# Substitutions in a helical minibinder against a DUF771 protein

The surface in question combines an extended stretch of strands and loops near the target's N-terminus with helices from farther along the chain. It belongs to a DUF771 domain-containing protein from Lactiplantibacillus plantarum, and the sequence shown may be just one domain of it.

Target sequence: MSQLVELPIDKIMIEIPDDMRLVPKDASTNDSLVGRTWRMQELREWCGNKDEKWVRKNILANPKYRDELKDMERDHTLIWSNGPGSPWRFKANVMAEFLDRHWSELPW

The binder has 84 residues and two main helices, both rich in arginine.

Starting binder: SDDLAGMSKAEQLRILRHRLRILTRSRRQLLRKRAELRRRLARAGGAEAADLRRKIRMASSYIREIEEAMRRTRRRIRRVEAAS

Predicted structure:
Amino acid sequence: MSQLVELPIDKIMIEIPDDMRLVPKDASTNDSLVGRTWRMQELREWCGNKDEKWVRKNILANPKYRDELKDMERDHTLIWSNGPGSPWRFKANVMAEFLDRHWSELPW
Amino acid sequence: SDDLAGMSKAEQLRILRHRLRILTRSRRQLLRKRAELRRRLARAGGAEAADLRRKIRMASSYIREIEEAMRRTRRRIRRVEAAS
Repeated sequence: MSQLVELPIDKIMIEIPDDMRLVPKDASTNDSLVGRTWRMQELREWCGNKDEKWVRKNILANPKYRDELKDMERDHTLIWSNGPGSPWRFKANVMAEFLDRHWSELPW
Repeated sequence: SDDLAGMSKAEQLRILRHRLRILTRSRRQLLRKRAELRRRLARAGGAEAADLRRKIRMASSYIREIEEAMRRTRRRIRRVEAAS
């Protein structure tokens, strides 16, 4: 009535009921960010639904990350908003990797 | 959802409650593993930190799937309990 499944998380084994299947994370999920573009809303959702002021204050306008964000802007993987009709744009996989590198430094 | 059709109310509840126990145990395992990964991340840098962050995100994704399955299973239990 159950099955043992190995997850690619240090080879942890978990048991799941036979009426359930886990979604493969490498084959069919939205976890692949390559080729995706985020606006502010998607970035906020990735951050756990933090509001835009939090994201701007702690990430985008944080002088700690200035050089790295300038490199992203130079590479066109970050486009700063310049008012109405000029929304924020982020290359999703690049921004997600940036957040992963700095996750423990942010004030969640 | 109808995989239990034709069974008695008592038998359906036993199976659903067993499934919920399995999911609860597995959720707990993943939560413990995620906490371990977070402790290791606090001391890691570079490529090791990036790898740990990927595993933490993957663990969180599986935890969410299990929690949704638990919610579905609890709803089924309530429906079976309420049936005449």

All structures and binding effects described here are computed, and none is measured. Each variant makes one substitution in the incumbent, the best design so far, and is compared with it. The first incumbent is the starting binder, which the modelling cannot place on the target with confidence.

## A59I

What happens when the binder's A59, in helix 2, becomes isoleucine? The variant is level with the incumbent by the score, so the substitution is not kept. The larger, branched side chain rests against target I9. Two isoleucines make a reasonable hydrophobic pair, but this contact brings no predicted advantage.

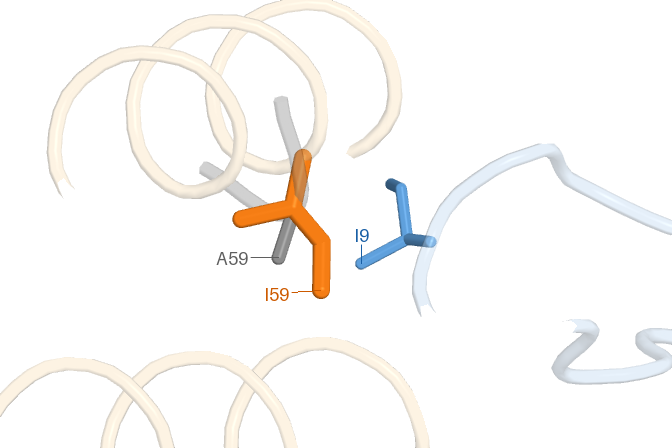
A59I beside target I9, with the old side chain in gray, the new one in orange and target residues in blue. In every panel, a dashed line is a polar contact in that particular model; only those that persist from model to model count as bonds in the text.

## L37K

How does the binder fare with lysine in place of L37, in helix 1? It is expected to bind about as well as before, and the incumbent stays. A hydrophobic side chain gives way to a flexible, positive one, but neither design has a reliable placement from which to read contacts.

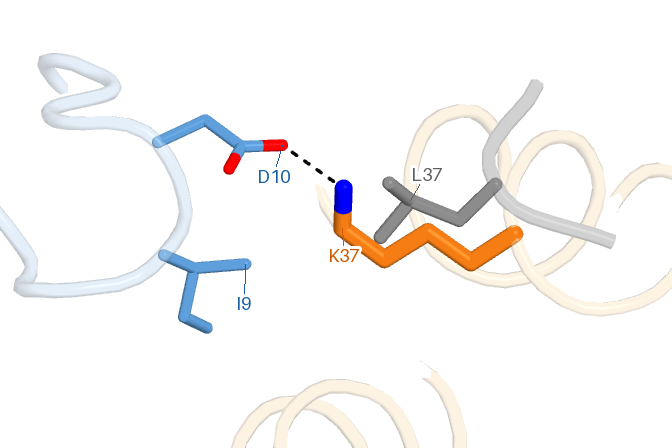
L37K with target I9 and D10.

## L30F

What does phenylalanine do at binder position 30, in helix 1? L30F is expected to be a weaker binder and is dropped. The ring preserves hydrophobic character but is bulkier and more rigid than leucine. Shape may therefore matter here, although the binding arrangement is too uncertain to show a clash.

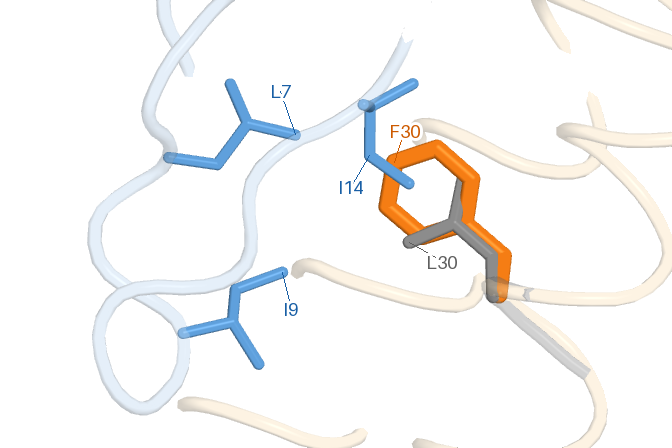
L30F with target L7, I9 and I14, the old binder overlaid on the new pose.

## Q29E

Does it matter if the binder's Q29, in helix 1, becomes glutamate? By the score the two designs are about equal, and glutamine stays. Glutamate has nearly the same shape but trades a hydrogen-bond donor for a negative charge. The position of both designs on the target remains unresolved.

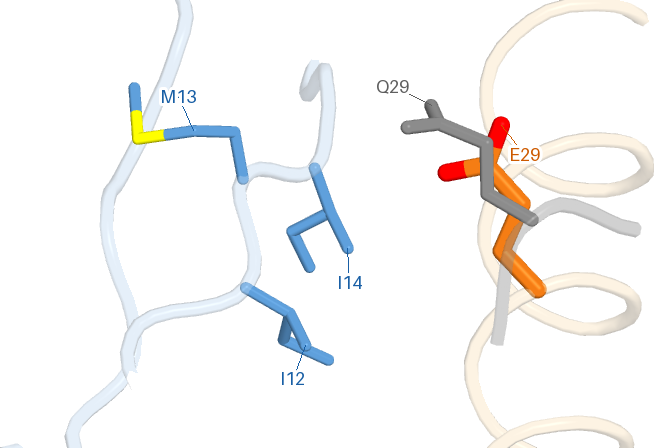
Q29E with target I12, M13 and I14.

## L23V

What follows from shortening the binder's L23 to valine? Predicted binding is essentially unchanged, so the incumbent is retained. Valine keeps this part of helix 1 hydrophobic, with less reach and less preference for helices. Neither design docks convincingly, so the tie says little about what the position needs.

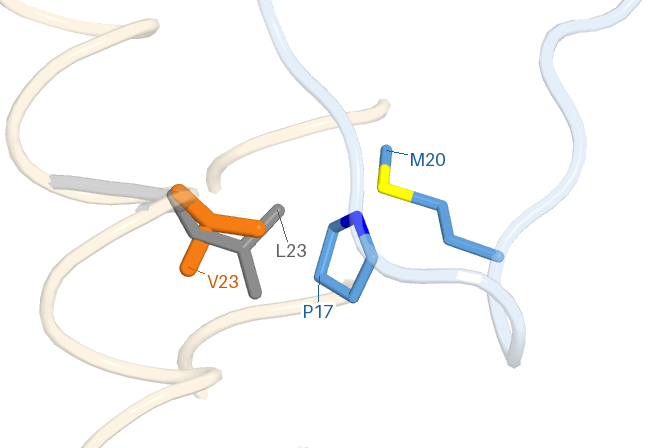
L23V with target P17 and M20, the old binder overlaid on the new pose.

## R25S

How does serine compare with arginine at binder position 25? R25S is neither superior nor inferior by the score and is not carried forward. Helix 1 loses a long, positive side chain and gains a short, polar one. The models are too uncertain to assign a target partner to either.

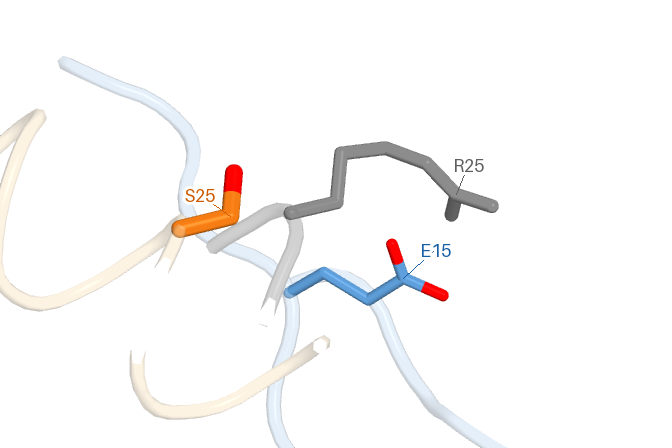
R25S with target E15.

## I22M

What is the effect of replacing the binder's I22, in helix 1, with methionine? The variant is expected to be a comparable binder, and isoleucine remains. Methionine is unbranched and flexible, which can help it fit an uneven surface, but no dependable complex emerges here.

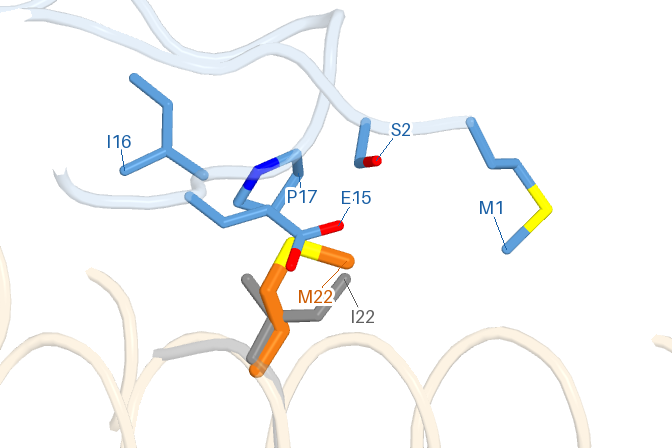
I22M with target M1, S2, E15, I16 and P17, the old binder overlaid on the new pose.

## L30E

How does the binder respond to glutamate in place of L30? The variant is inferior by the score and is set aside. No trustworthy contacts explain the result. Since both a charged side chain and a larger hydrophobic one fall short, this helix 1 position may favor leucine's particular combination of shape and nonpolar character.

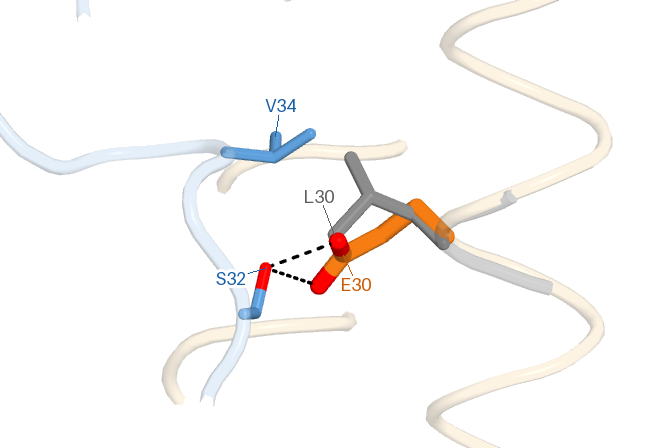
L30E with target S32 and V34, the old binder overlaid on the new pose.

## L37F

What about an aromatic ring at binder position 37? L37F roughly ties with the incumbent by the score and is not adopted. Leucine, lysine and phenylalanine all perform alike at this helix 1 site. That could reflect real tolerance, or simply the lack of a settled interface to disturb.

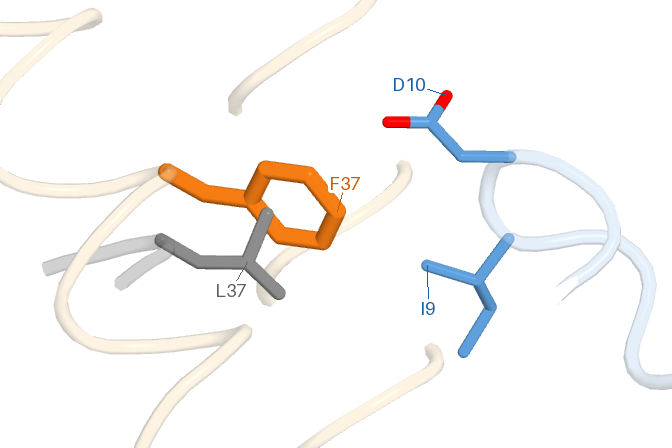
L37F with target I9 and D10.

## I66R

What changes when arginine replaces the binder's I66, in helix 2? A weaker binder is expected, so isoleucine stays. The substitution puts a long, charged side chain where a compact hydrophobic one stood. It may disrupt packing within the binder or against the target, but the uncertain models cannot distinguish these possibilities.

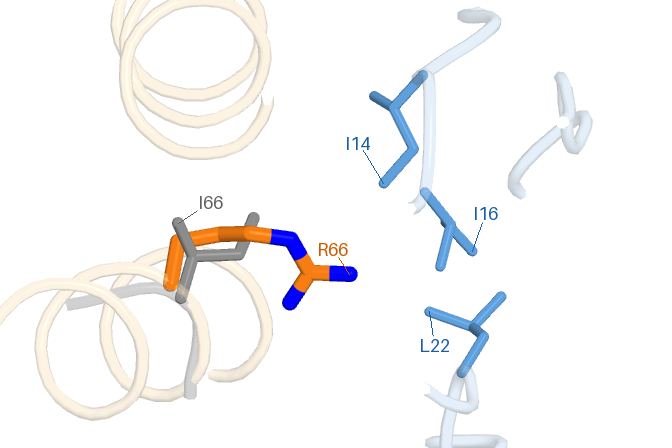
I66R with target I14, I16 and L22, the old binder overlaid on the new pose.

## R71L

What comes of exchanging the binder's R71, in helix 2, for leucine? The variant is expected to be a far stronger binder and becomes the incumbent. The previous design has no reliable placement, whereas L71 now nestles against target W103 and W108.

Tryptophans offer broad nonpolar faces, and leucine can cover them without the cost of pulling a charge away from water. This plausibly gives the binder an anchor around which its other contacts can form.

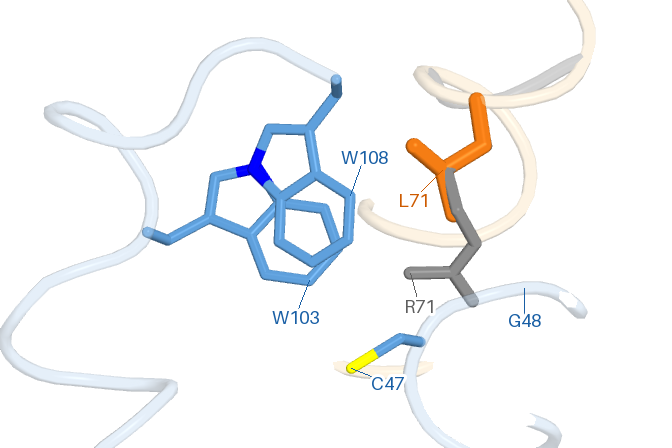
R71L with target C47, G48, W103 and W108, the old binder overlaid on the new pose.

## E65F

What does the binder's helix 2 make of phenylalanine in place of E65? By the score E65F is inferior to the incumbent, and it is discarded. Glutamate forms a salt bridge with target K25, hydrogen-bonds to the backbone of target V23, and lies against target L22 and V23. Phenylalanine keeps only the L22 contact.

Elsewhere, binder M58 and S61 lose touch with target K25, and binder K33 with target I9, while binder S26 gains target I14. A ring cannot replace the carboxylate's polar interactions, which likely explains the decline.

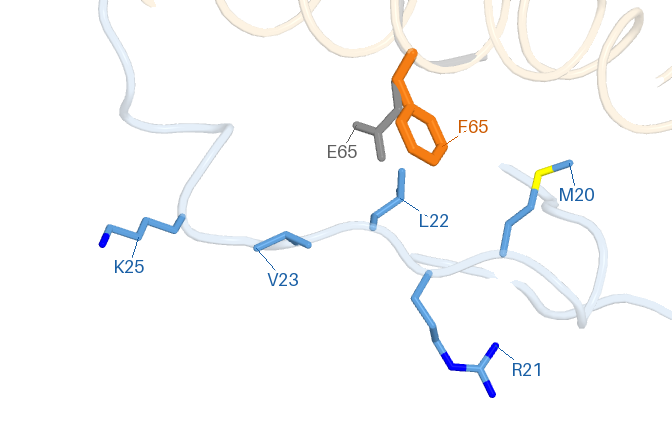
E65F with target M20, R21, L22, V23 and K25.

## R34N

How does asparagine serve in place of the binder's R34, in helix 1? R34N is expected to be a much weaker binder, so arginine is retained. R34 forms a salt bridge with target D100, while the shorter, neutral asparagine holds no lasting contact with the target.

The losses spread along the helix. Binder R27 gives up its hydrogen bond to the target's D100 backbone and its packing against target W103, and binder L23 leaves target M20. Binder K55 picks up target I9. The pattern suggests that R34's reach and charge help hold helix 1 in position.

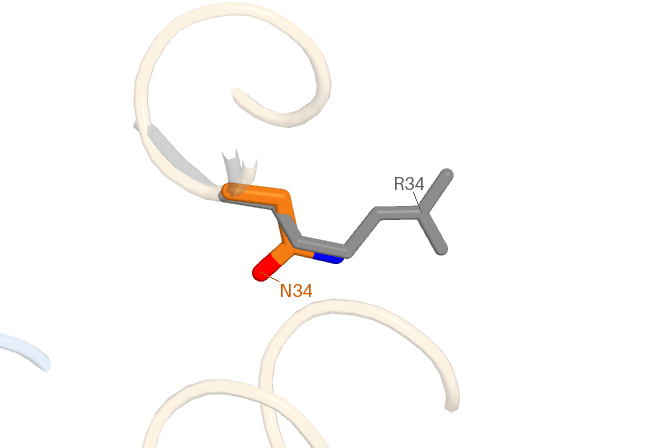
R34N, with the old binder overlaid on the new pose and no target residue near enough to draw.

## R78N

What is the result of the same exchange at binder position 78, late in helix 2? R78N is inferior by the score, and the incumbent stands. Arginine donates a hydrogen bond to the backbone of target W108, though it also lies near the positive target K50. Asparagine removes that possible repulsion but makes no consistent target contact. The hydrogen bond appears to be worth more than the nearby like charge costs.

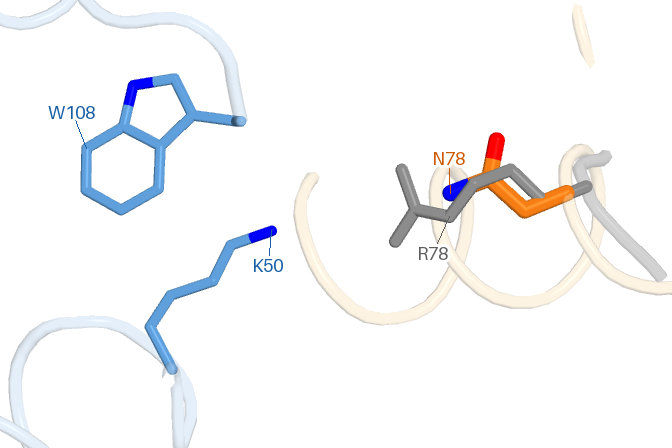
R78N with target K50 and W108.

## R25A

What happens when the binder's R25 is trimmed to alanine? Expected binding stays about the same, and the substitution is not kept. In the incumbent, this helix 1 arginine forms a salt bridge with target E15, while alanine has no persistent partner. The bridge seems dispensable, perhaps because water competes for both charges. Serine's earlier tie is consistent with this, although that design lacked a clear interface.

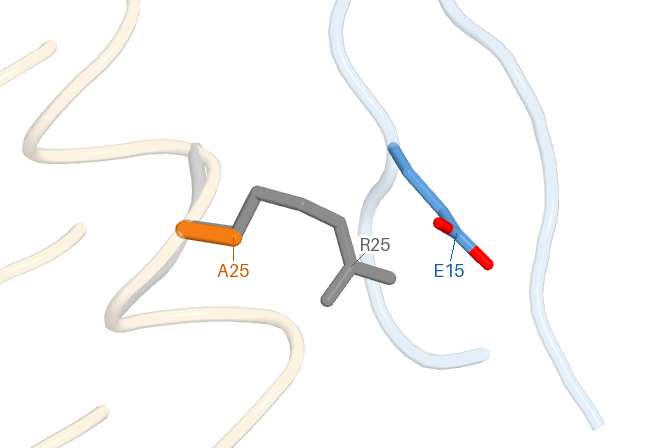
R25A with target E15.

## R27H

How does histidine compare with the binder's R27, in helix 1? R27H is superior by the score and takes over as the incumbent, with L71 retained. Arginine packs against target W103 and hydrogen-bonds to the backbone of target D100. Histidine keeps only the packing. Binder L23 also loses target M20, and binder R38 loses its salt bridge to target E97.

A compact, mostly neutral ring may suit the tryptophan better than a long, charged chain. The contacts themselves show only losses, so they do not explain the improvement.

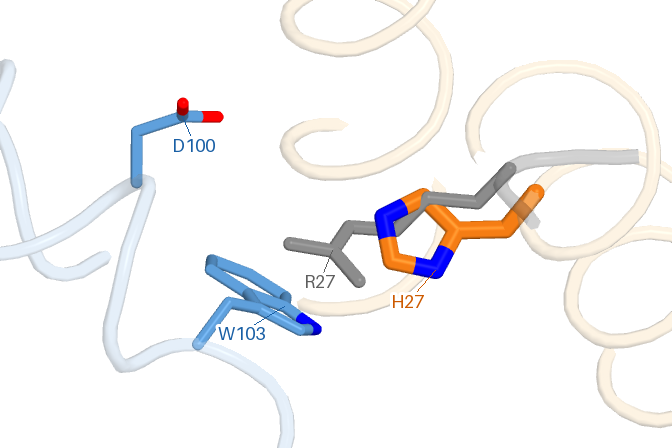
R27H with target D100 and W103.

## S61W

What does tryptophan do in place of the binder's S61, in helix 2? The variant is expected to be a stronger binder and becomes the incumbent, keeping H27 and L71. Serine both hydrogen-bonds to target K25 and touches its side chain. Tryptophan gives up the hydrogen bond but still packs there, and its broad ring may cover the lysine's hydrocarbon stem more fully.

Other contacts shift too. Binder L31 meets target D100, binder K33 hydrogen-bonds to the target's D10 backbone, and binder R34 adds a salt bridge to target E97. Meanwhile binder R54 leaves target A27, binder K55 loses its salt bridge to target D10, and binder E65 loses its hydrogen bond to the target's V23 backbone. The gain may come partly from this resettling.

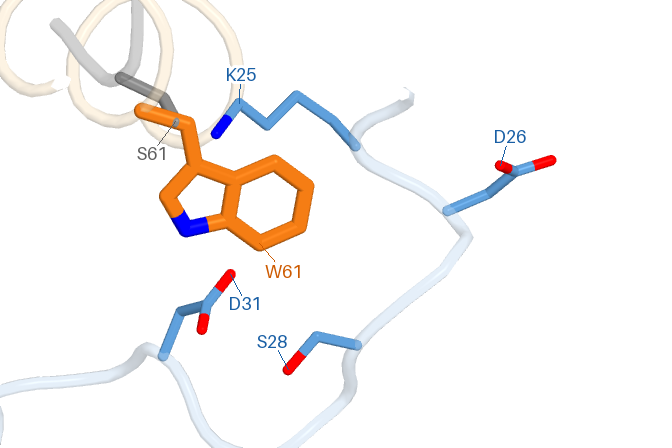
S61W with target K25, D26, S28 and D31.

## The resulting design

The best design overall carries R27H, S61W and R71L. It is expected to be a far stronger binder than the starting sequence, and its interface is predicted with confidence.

Final binder: SDDLAGMSKAEQLRILRHRLRILTRSHRQLLRKRAELRRRLARAGGAEAADLRRKIRMASWYIREIEEAMLRTRRRIRRVEAAS

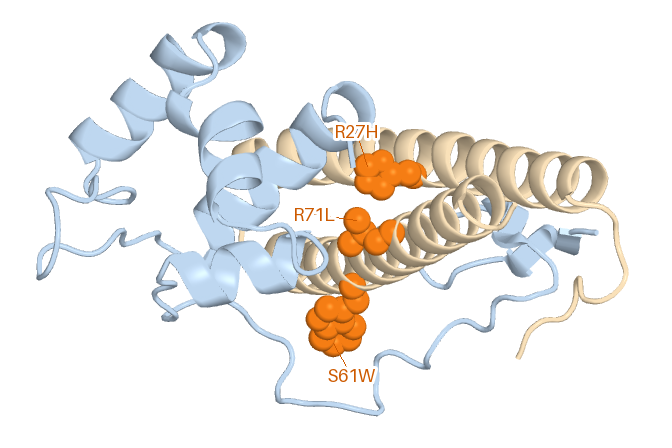
The whole final complex, with the target in pale blue, the binder in pale orange and the side chains that differ from the start as orange spheres.

## What the predictions favor

Around target W103 and W108, the predictions favor nonpolar packing. Leucine at binder position 71 brings the largest predicted gain and, in the final model, also touches target C47. Histidine is preferred to arginine at binder position 27, against target W103. Arginine still has a place nearby at binder position 78, where it reaches the target's W108 backbone.

The acidic target residues E97 and D100 call for a long, positive side chain at binder position 34, where asparagine carries a large predicted penalty. Salt bridges are not equally valuable, however: the one between binder R25 and target E15 can go with little predicted effect.

Target K25 is best served by an aromatic ring at binder position 61 and a negative charge at binder position 65. Putting a ring in place of that glutamate is unfavorable.

Along the target's N-terminal stretch, the final model places binder L30 against target I14 and binder I66 against target M20. These nonpolar pairings may explain the earlier setbacks at both positions, although those variants had no reliable placement. The predictions favor keeping both side chains aliphatic, avoiding phenylalanine or glutamate at binder position 30 and arginine at binder position 66.